Engineer: The target is a bacterial DUF2787 domain-containing protein, with this sequence: MSQLTFATSTLPISHKLHDLLNEQFRASSLSSPALEGQLLLVFHFRDKAYSAENGGFHPVEIALSKMADAWHIDYLTEFAYFGHPYPELERCLDFDFQREEFFAAYQGWHPIKGSHEAQSLYQLWEHNFLAYVEMGVFDDITLR

The starting binder is a nanobody: EVQLVESGGGLVQAGGSLRLSCVASGITLSELWGAWYRQPPGNERDWVATILGGLTFYADSVKGRFTVSRDNAKNTLYLQMNSLEPEDTATYYCWDYGGDIWGQGTLVTVSS

Predicted complex (target, then binder):
């Protein structure tokens, strides 16, 4: 199968995001037999110029797991450099569907289910992320 | 050319109020994530308040006294500070998610 079929998520994941993931999947060397043998996919979006000193676009990781006959988005995580004097790349914003919570640095974990605020926050985040992809700011995109 | 500029600091008596502004130029403030931090004299920079989409969060020491808000039309982030205490004396900095940038700071001095 040359296309990922997605299960429903508790946040309003757009068709555009699904299309992006399928585009990256089809560009990879994966095949239908490999999909039947692999139950996990992890997409990494990186701006190679991003550093603690110079800033840039925060890297994003999107993880999928196959359950029954569909792929579920397990999380969408954005990372940033934190810390002094030796900044390290750490989670700064995370939409975690296994926990049904979102994380924001310094604010901790908050519920997704039944939260209009979480829905609005996700839509803003997704809009920005897709715009950055379209602009070509992520010059290192990998799938494993 | 791309910068955040804080203003509205100054000397104020305990119990007074100040409104800090953070105006972006050369970029549009992110609607996703803005924050205020402060650095008391001789101390490290501490987190004060965050606006994240439609959510707001406050450090325990300022909760109920400070309010963060955003005016997208004016490209400005605000911090309303009420019931000021001498312990609020600090240089206040704004931060914006878009471009991961900081302002230069504005000094607030609260006298007893």
């Amino acid at each position: 199968m040359s296309q990922l079929t997605f299960a429903t998520s508790t946040l309003p994941i757009s068709h555009k995001l699904h299309d992006l993931l399928n585009e990256q999947f089809r560009a990879s060397s994966l095949s239908s037999p490999a999909l039947e043998g692999q139950l996990l996919l992890v997409f990494h979006f990186r701006d190679k110029a991003y550093s603690a000193e110079n800033g840039g676009f925060h890297p994003v990781e999107i993880a999928l797991s196959k359950m029954a006959d569909a792929w579920h988005i397990d999380y969408l995580t954005e990372f940033a450099y934190f810390g002094h004097p030796y900044p390290e790349l750490e989670r700064c914003l995370d939409f975690d569907f296994q926990r049904e919570e979102f994380f924001a640095a310094y604010q901790g974990w908050h519920p997704i289910k039944g939260s209009h605020e979480a829905q609005s926050l996700y839509q803003l985040w997704e809009h920005n992320f897709l715009a950055y992809v379209e602009m070509g700011v992520f010059d290192d995109i990998t799938l494993r | 050319e791309v910068q955040l500029v804080e203003s509205g600091g100054g000397l104020v008596q305990a119990g007074g109020s100040l409104r800090l502004s953070c105006v972006a130029s050369g970029i549009t403030l992110s609607e996703l994530w803005g924050a205020w931090y402060r650095q008391p004299p001789g101390n490290e920079r501490d987190w004060v308040a965050t606006i994240l989409g439609g959510l707001t969060f406050y450090a325990d020491s300022v909760k109920g006294r400070f309010t963060v808000s955003r005016d997208n039309a004016k490209n400005t982030l605000y911090l309303q500070m009420n019931s000021l205490e001498p312990e609020d004396t600090a240089t206040y900095y704004c931060w914006d998610y878009g471009g991961d940038i900081w302002g230069q700071g504005t000094l607030v001095t609260v006298s007893s």

Where do they meet?

Analyst: Every structure and binding outcome here comes from computation, not measurement. Numbering runs sequentially along each chain, with no antibody scheme. The binder's CDR1 loop covers a hydrophobic patch that includes target Leu93, Leu121, Leu124 and Trp125. CDR2 reaches target Gln107, His110 and Glu117, while CDR3 meets target Glu78 and lies near Tyr50 and His58.

Engineer: The first step swaps binder glycine 53 to isoleucine, tyrosine 97 to phenylalanine and aspartate 100 to glutamate. What happens?

Analyst: Gly53 grazes target Leu121 and Leu124, Tyr97 hydrogen-bonds to target Glu78, and Asp100 brushes target Tyr50 and His58. The variant scores far below the start and cannot be placed reliably. Losing the tyrosine hydroxyl or crowding position 53 could contribute.

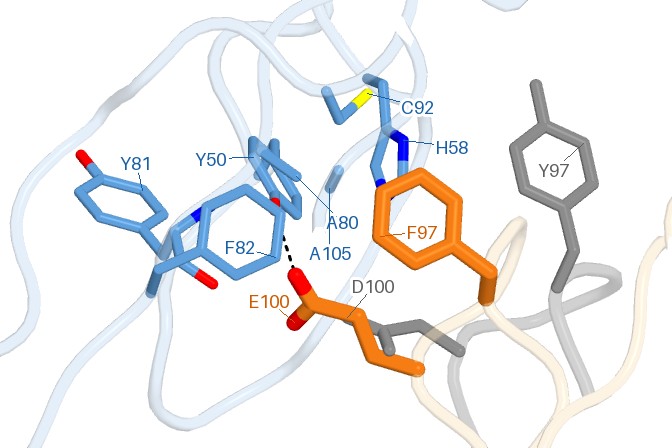
Tyrosine 97 to phenylalanine and aspartate 100 to glutamate, with old side chains gray, new ones orange, and target residues including Tyr50 and His58 blue. These views use one predicted model apiece and draw its polar contacts as dashes; the text follows the consensus of the predictions, so the two can differ.

Engineer: What about leucine 32 to phenylalanine, tryptophan 33 to phenylalanine and glycine 53 to isoleucine?

Analyst: Leu32 rests against target Leu121, Leu124 and Trp125, Gly53 skirts those leucines, and Trp33 covers target Cys92, Leu93 and Ala105. The calculation strongly disfavors this set and finds no dependable binding mode. The patch may need a particular shape as well as hydrophobicity.

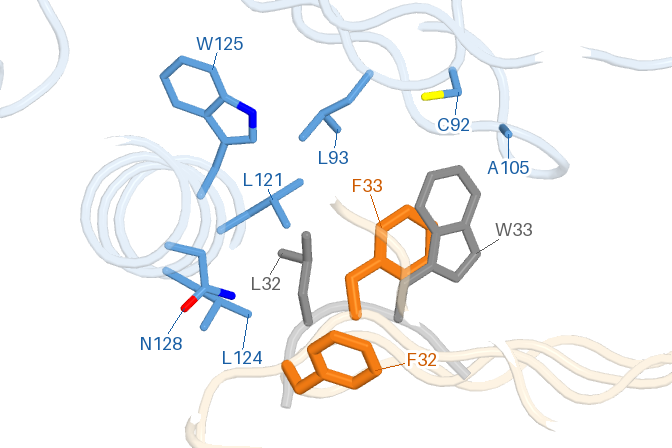
Tryptophan 33 and leucine 32 to phenylalanine, beside target Leu93, Leu121 and Trp125.

Engineer: And leucine 32 to isoleucine, phenylalanine 57 to histidine and tyrosine 97 to lysine?

Analyst: Leu32 sits on the hydrophobic patch, Phe57 against target Gln107 and His110, and Tyr97 at target Glu78. This comes out far behind in the prediction. Its placement is uncertain, so contacts cannot explain the drop.

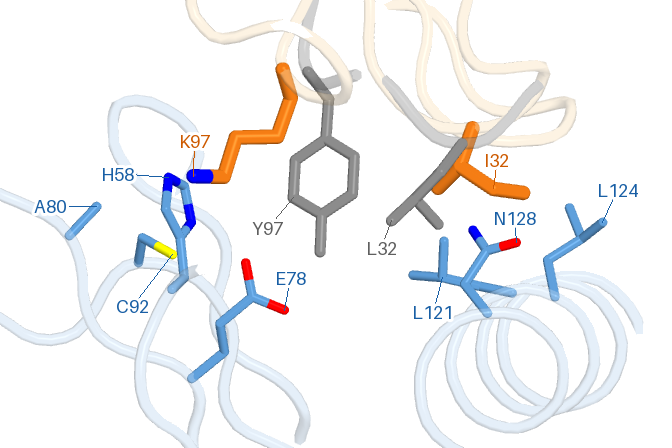
Leucine 32 to isoleucine and tyrosine 97 to lysine, overlaid on the earlier pose near target Glu78 and Leu124.

Engineer: How do leucine 52 to asparagine, leucine 55 to phenylalanine and phenylalanine 57 to tyrosine fare?

Analyst: Leu52 touches target Leu121, Leu55 target Glu117, and Phe57 target Gln107 and His110. The swaps are predicted to diminish binding sharply, leaving no trustworthy arrangement. Polar asparagine facing a leucine is one possible cost.

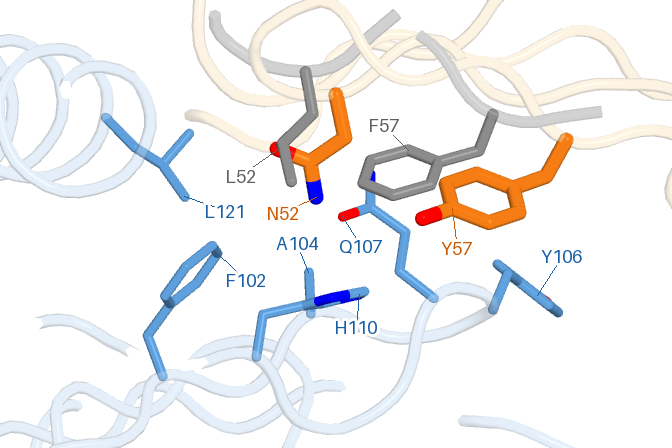
Phenylalanine 57 to tyrosine and leucine 52 to asparagine, with target Gln107, His110 and Leu121.

Engineer: Next come phenylalanine 57 to tyrosine, tyrosine 97 to histidine and aspartate 100 to serine.

Analyst: Phe57 leans on target Gln107 and His110, Tyr97 bonds to target Glu78, and Asp100 just reaches target Tyr50 and His58. The variant scores below the start. Its modelled position is too doubtful to show why.

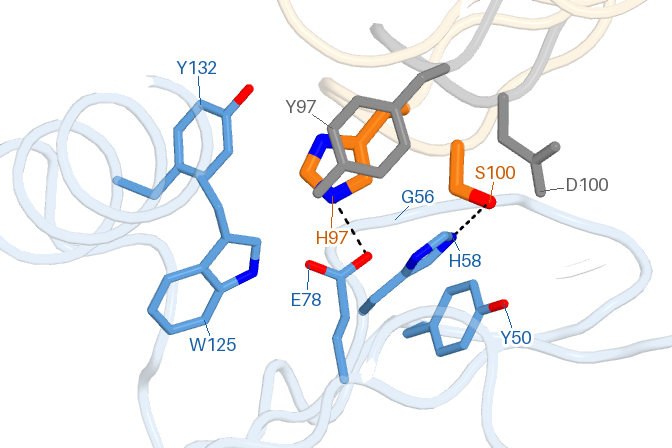
Tyrosine 97 to histidine and aspartate 100 to serine, near target Tyr50, His58 and Glu78.

Engineer: What of tryptophan 33 to methionine, threonine 50 to histidine, leucine 52 to isoleucine and leucine 55 to asparagine?

Analyst: Trp33 covers the area around target Leu93, Thr50 hydrogen-bonds to target Gln107, and the leucines meet target Leu121 and Glu117. This step is heavily disfavored by the calculation, with no settled complex. It may disturb too much of the interface at once.

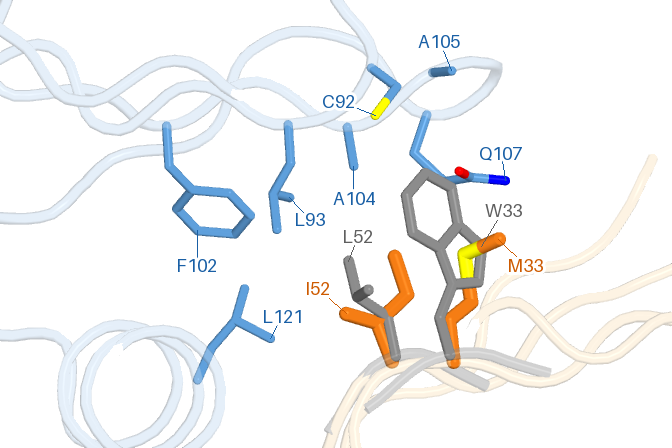
Tryptophan 33 to methionine and leucine 52 to isoleucine, overlaid on the earlier pose by target Leu93 and Leu121.

Engineer: And tryptophan 33 to glutamine, tyrosine 97 to serine and glycine 99 to proline?

Analyst: The two aromatics contact the target around Leu93 and Glu78 respectively, while Gly99 has no lasting partner. The variant comes out behind in the prediction, its orientation unresolved. Removing two large rings plausibly costs packing.

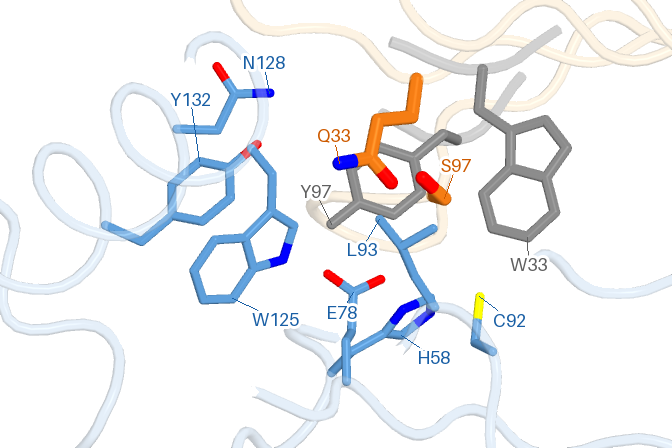
Tyrosine 97 to serine and tryptophan 33 to glutamine, with target Glu78, Cys92 and Leu93.

Engineer: What does leucine 55 to tryptophan do alone?

Analyst: Leu55 lies against target Glu117. The swap is predicted to diminish binding, and no reliable contacts emerge. The larger ring may be hard to accommodate with the loops as they stand.

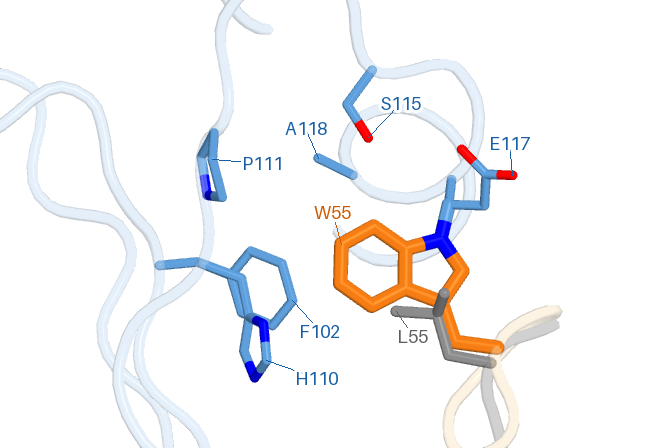
Leucine 55 to tryptophan, near target Phe102, His110 and Glu117.

Engineer: And glycine 53 to asparagine?

Analyst: Gly53 lightly contacts target Leu121 and Leu124. Asparagine scores below the start, which remains the running best. The variant has no clear placement, but since both isoleucine variants also trail, this position may need glycine's small size or backbone freedom.

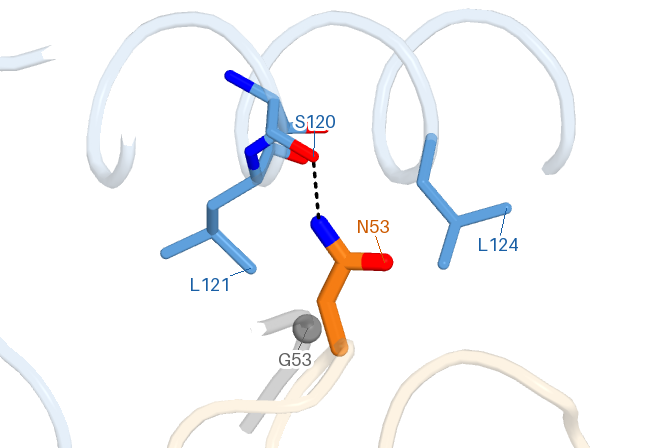
Glycine 53 to asparagine, beside target Ser120, Leu121 and Leu124.

Engineer: How about threonine 50 to asparagine?

Analyst: Thr50 touches and hydrogen-bonds to target Gln107. The swap is predicted to boost binding and gives the new running best. Asn50 only skims target Ala105, Tyr106 and Gln107, and binder Phe57 leaves target His110. However, binder Tyr37 gains a hydrogen bond to target Tyr106, binder Trp95 meets target His58, and binder Gly99 forms a backbone hydrogen bond with target Gly56. The benefit therefore seems indirect.

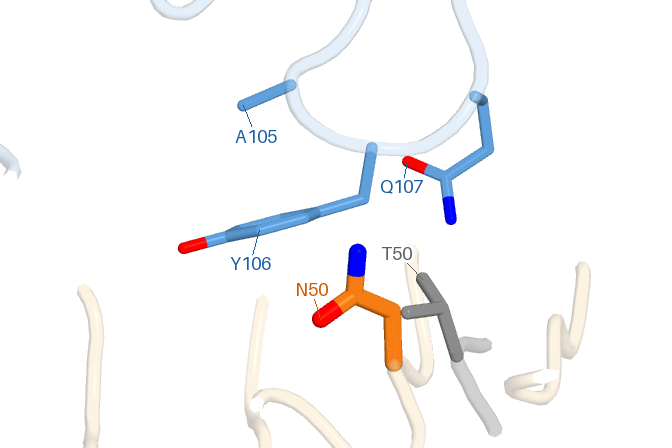
Threonine 50 to asparagine, with target Ala105, Tyr106 and Gln107.

Engineer: On that design, what about tryptophan 33 to methionine, leucine 55 to tryptophan, glycine 99 to proline and aspartate 100 to glutamate?

Analyst: Trp33 covers target Cys92, Leu93 and Ala105, and Leu55 meets target Glu117. Gly99 has its backbone bond, and Asp100 by now hydrogen-bonds to target Tyr50 and His58. The set comes out far ahead in the prediction, and all four swaps carry forward.

Met33 touches target Leu93, Trp55 target Glu117, and Pro99 target Gly56 and Phe57. Glu100 keeps aspartate's hydrogen bonds, contacts target Gly55 and takes over the backbone bond to Gly56. Binder Tyr97 loses contact with target Tyr132. Proline may stiffen CDR3 while the longer glutamate reaches its partners more easily, though no swap can be credited alone. Each appears in an earlier disfavored variant, so context seems to matter.

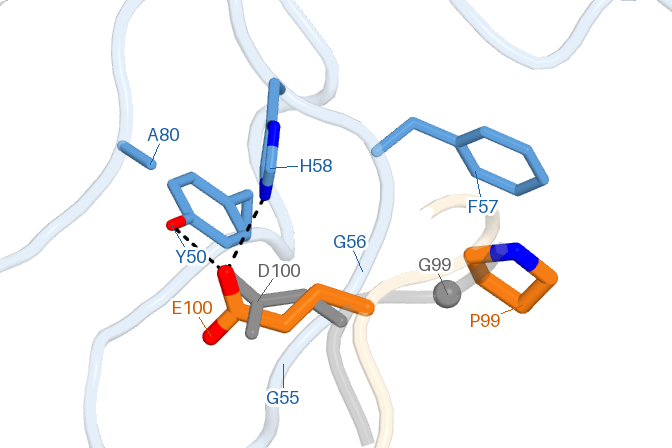
Aspartate 100 to glutamate and glycine 99 to proline, with target Tyr50, Gly56, Phe57 and His58.

Engineer: Next are glutamate 31 to threonine, methionine 33 to leucine, asparagine 50 to aspartate and glycine 98 to isoleucine.

Analyst: Met33 rests on target Leu93. The others make faint contacts: Glu31 with target Leu124, Asn50 around target Tyr106, and Gly98 with target Phe57 and Tyr132. The variant scores far below the running best.

The binder shifts. Thr31 hydrogen-bonds to target Asn128, Leu33 moves onto target Leu121, Leu124 and Trp125, and Asp50 stays peripheral. Ile98 presses against target Glu78, Trp125 and Tyr132, while binder Tyr97 loses Glu78. Bulk at position 98 may displace the loop, and the new contacts apparently fail to compensate.

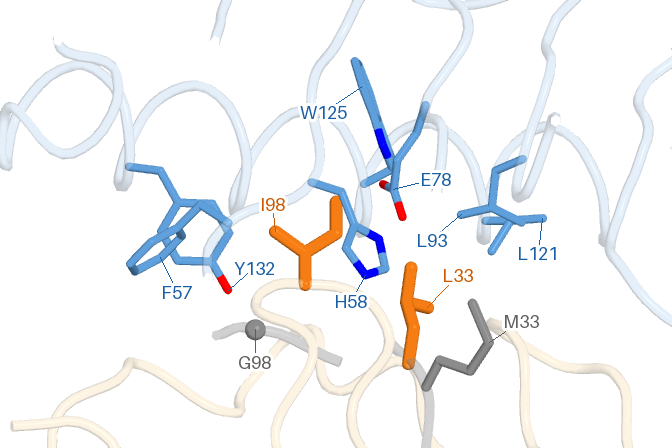
Glycine 98 to isoleucine and methionine 33 to leucine, among target Glu78, Leu93, Trp125 and Tyr132.

Engineer: What about methionine 33 to glutamine, tryptophan 55 to leucine, tyrosine 97 to serine and glutamate 100 to aspartate?

Analyst: Met33 meets target Leu93, Trp55 target Glu117, Tyr97 target His58 and Glu78, and Glu100 the target loop bearing Tyr50 and His58. The calculation strongly disfavors the combination and leaves its docking uncertain. A polar residue on the hydrophobic patch and a shorter acid are both suspects.

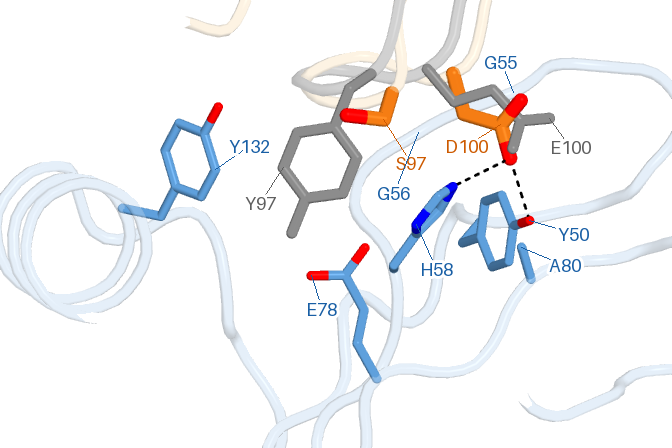
Glutamate 100 to aspartate and tyrosine 97 to serine, near target Tyr50, His58 and Glu78.

Engineer: And serine 30 to asparagine, tryptophan 55 to phenylalanine and proline 99 to glutamine?

Analyst: Ser30 grazes target Asn128, Trp55 lies along target Glu117, and Pro99 fits against target Gly56 and Phe57. These swaps are predicted to diminish binding greatly. Without a credible complex, lost proline rigidity or reduced ring area is only a guess.

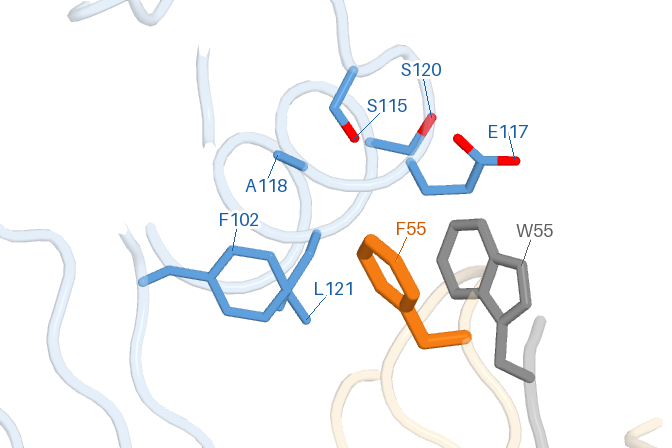
Tryptophan 55 to phenylalanine, beside target Phe102, Glu117 and Leu121.

Engineer: How do tryptophan 55 to leucine, tyrosine 97 to arginine and glutamate 100 to aspartate compare?

Analyst: Trp55 contacts target Glu117, Tyr97 bonds to target Glu78, and Glu100 bonds to target Tyr50, Gly56 and His58. The variant comes out far behind in the prediction and lacks a dependable placement. Arginine could in principle pair with Glu78, but that possibility does not rescue this set.

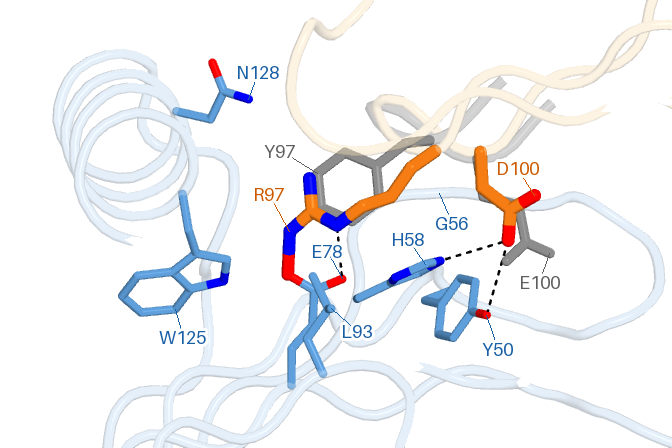
Glutamate 100 to aspartate and tyrosine 97 to arginine, with target Tyr50, His58 and Glu78.

Engineer: What about glutamate 100 to lysine alone?

Analyst: Glu100 holds those same bonds to the target loop. Lysine scores far below the running best, with no well-defined binding mode. It reverses the charge and its side chain cannot accept hydrogen bonds, which suggests that target Tyr50 and His58 prefer a carboxylate.

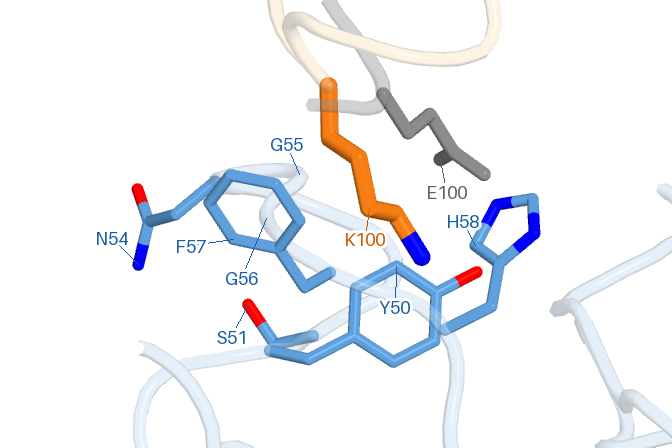
Glutamate 100 to lysine, overlaid on the earlier pose beside target Tyr50, Gly56 and His58.

Engineer: And asparagine 50 to threonine, glycine 54 to serine and tyrosine 97 to aspartate?

Analyst: Asn50 skims target Ala105 through Gln107, Gly54 has no regular partner, and Tyr97 touches target His58 and bonds to Glu78. This step is favored by the calculation and becomes the running best.

Neither Thr50 nor Ser54 holds a steady contact, and Asp97 sits near target Glu78, where like charges should repel. Elsewhere, binder Met33 gains target Cys92, binder Leu52 gains target Leu93, and binder Trp55 gains target His110. That packing may outweigh the repulsion, but the swapped residues' own contacts do not explain the gain.

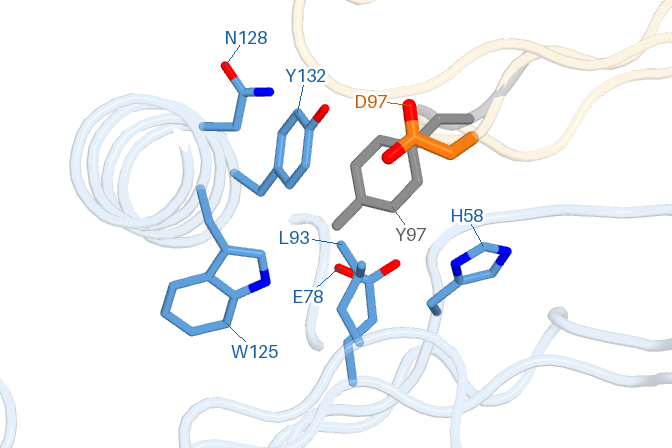
Tyrosine 97 to aspartate, near target His58, Glu78 and Tyr132.

Engineer: From there, what about aspartate 97 to leucine, proline 99 to methionine and glutamate 100 to valine?

Analyst: Asp97 neighbors target Glu78, Pro99 meets target Gly56 and Phe57, and Glu100 bonds to the target loop. The swaps are predicted to diminish binding steeply, and the complex is unresolved. Losing the carboxylate at 100 probably hurts, as the lysine result suggests, though it is not isolated here.

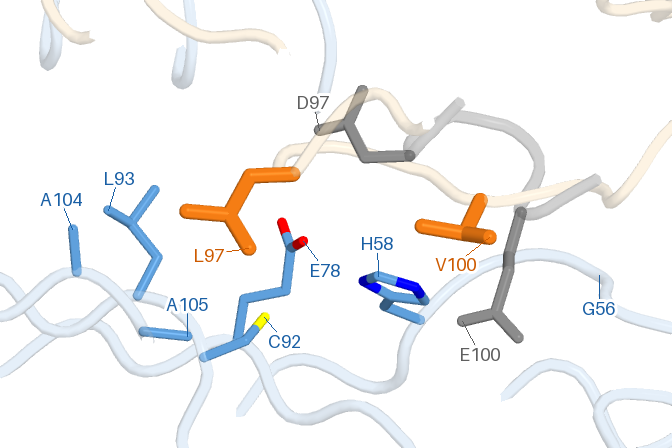
Glutamate 100 to valine and aspartate 97 to leucine, with target Gly56, His58 and Glu78.

Engineer: Which design is best overall?

Analyst: The one that introduces Ser54 and Asp97, which scores far above the start: EVQLVESGGGLVQAGGSLRLSCVASGITLSELMGAWYRQPPGNERDWVATILGSWTFYADSVKGRFTVSRDNAKNTLYLQMNSLEPEDTATYYCWDDGPEIWGQGTLVTVSS

It also carries Met33, Trp55, Pro99 and Glu100, with position 50 back to threonine, and its interface is predicted with confidence.

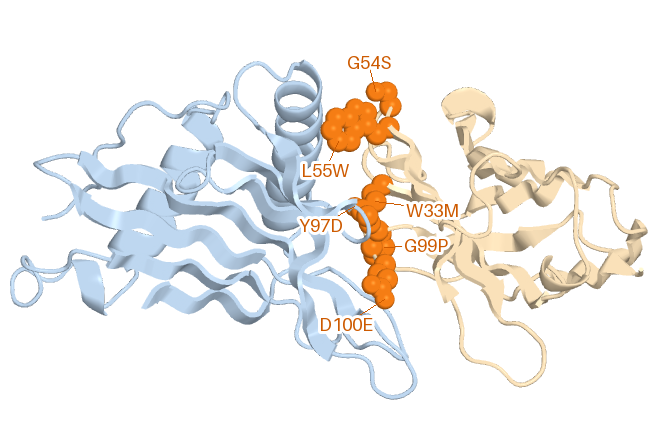
The whole final complex, target pale blue and binder pale orange, with side chains that differ from the start as orange spheres.

Engineer: So what does this target want from a binder?

Analyst: The predictions favor a CDR3 fitted to the target loop. That means glutamate at binder position 100, hydrogen-bonding to target Tyr50 and His58 and through its backbone to Gly56, with proline at 99 against target Gly56 and Phe57. Binder Trp95 adds contact with target His58, and the backbone of binder Gly98 bonds to target Tyr132.

They also favor hydrophobic side chains at binder positions 32, 33 and 52 over the patch around target Leu93. Aromatics complete the interface: binder Trp55 on target Phe102, His110 and Glu117, binder Phe57 on target Gln107, and framework Tyr37 and Trp47 on target Tyr106. Trp55 and Asp97 are favored only within combinations, so neither is a general rule.

The calculations argue most directly against lysine at binder position 100 and asparagine at 53. More tentatively, they disfavor bulk at 53 or 98 and polar side chains at 33 or 52.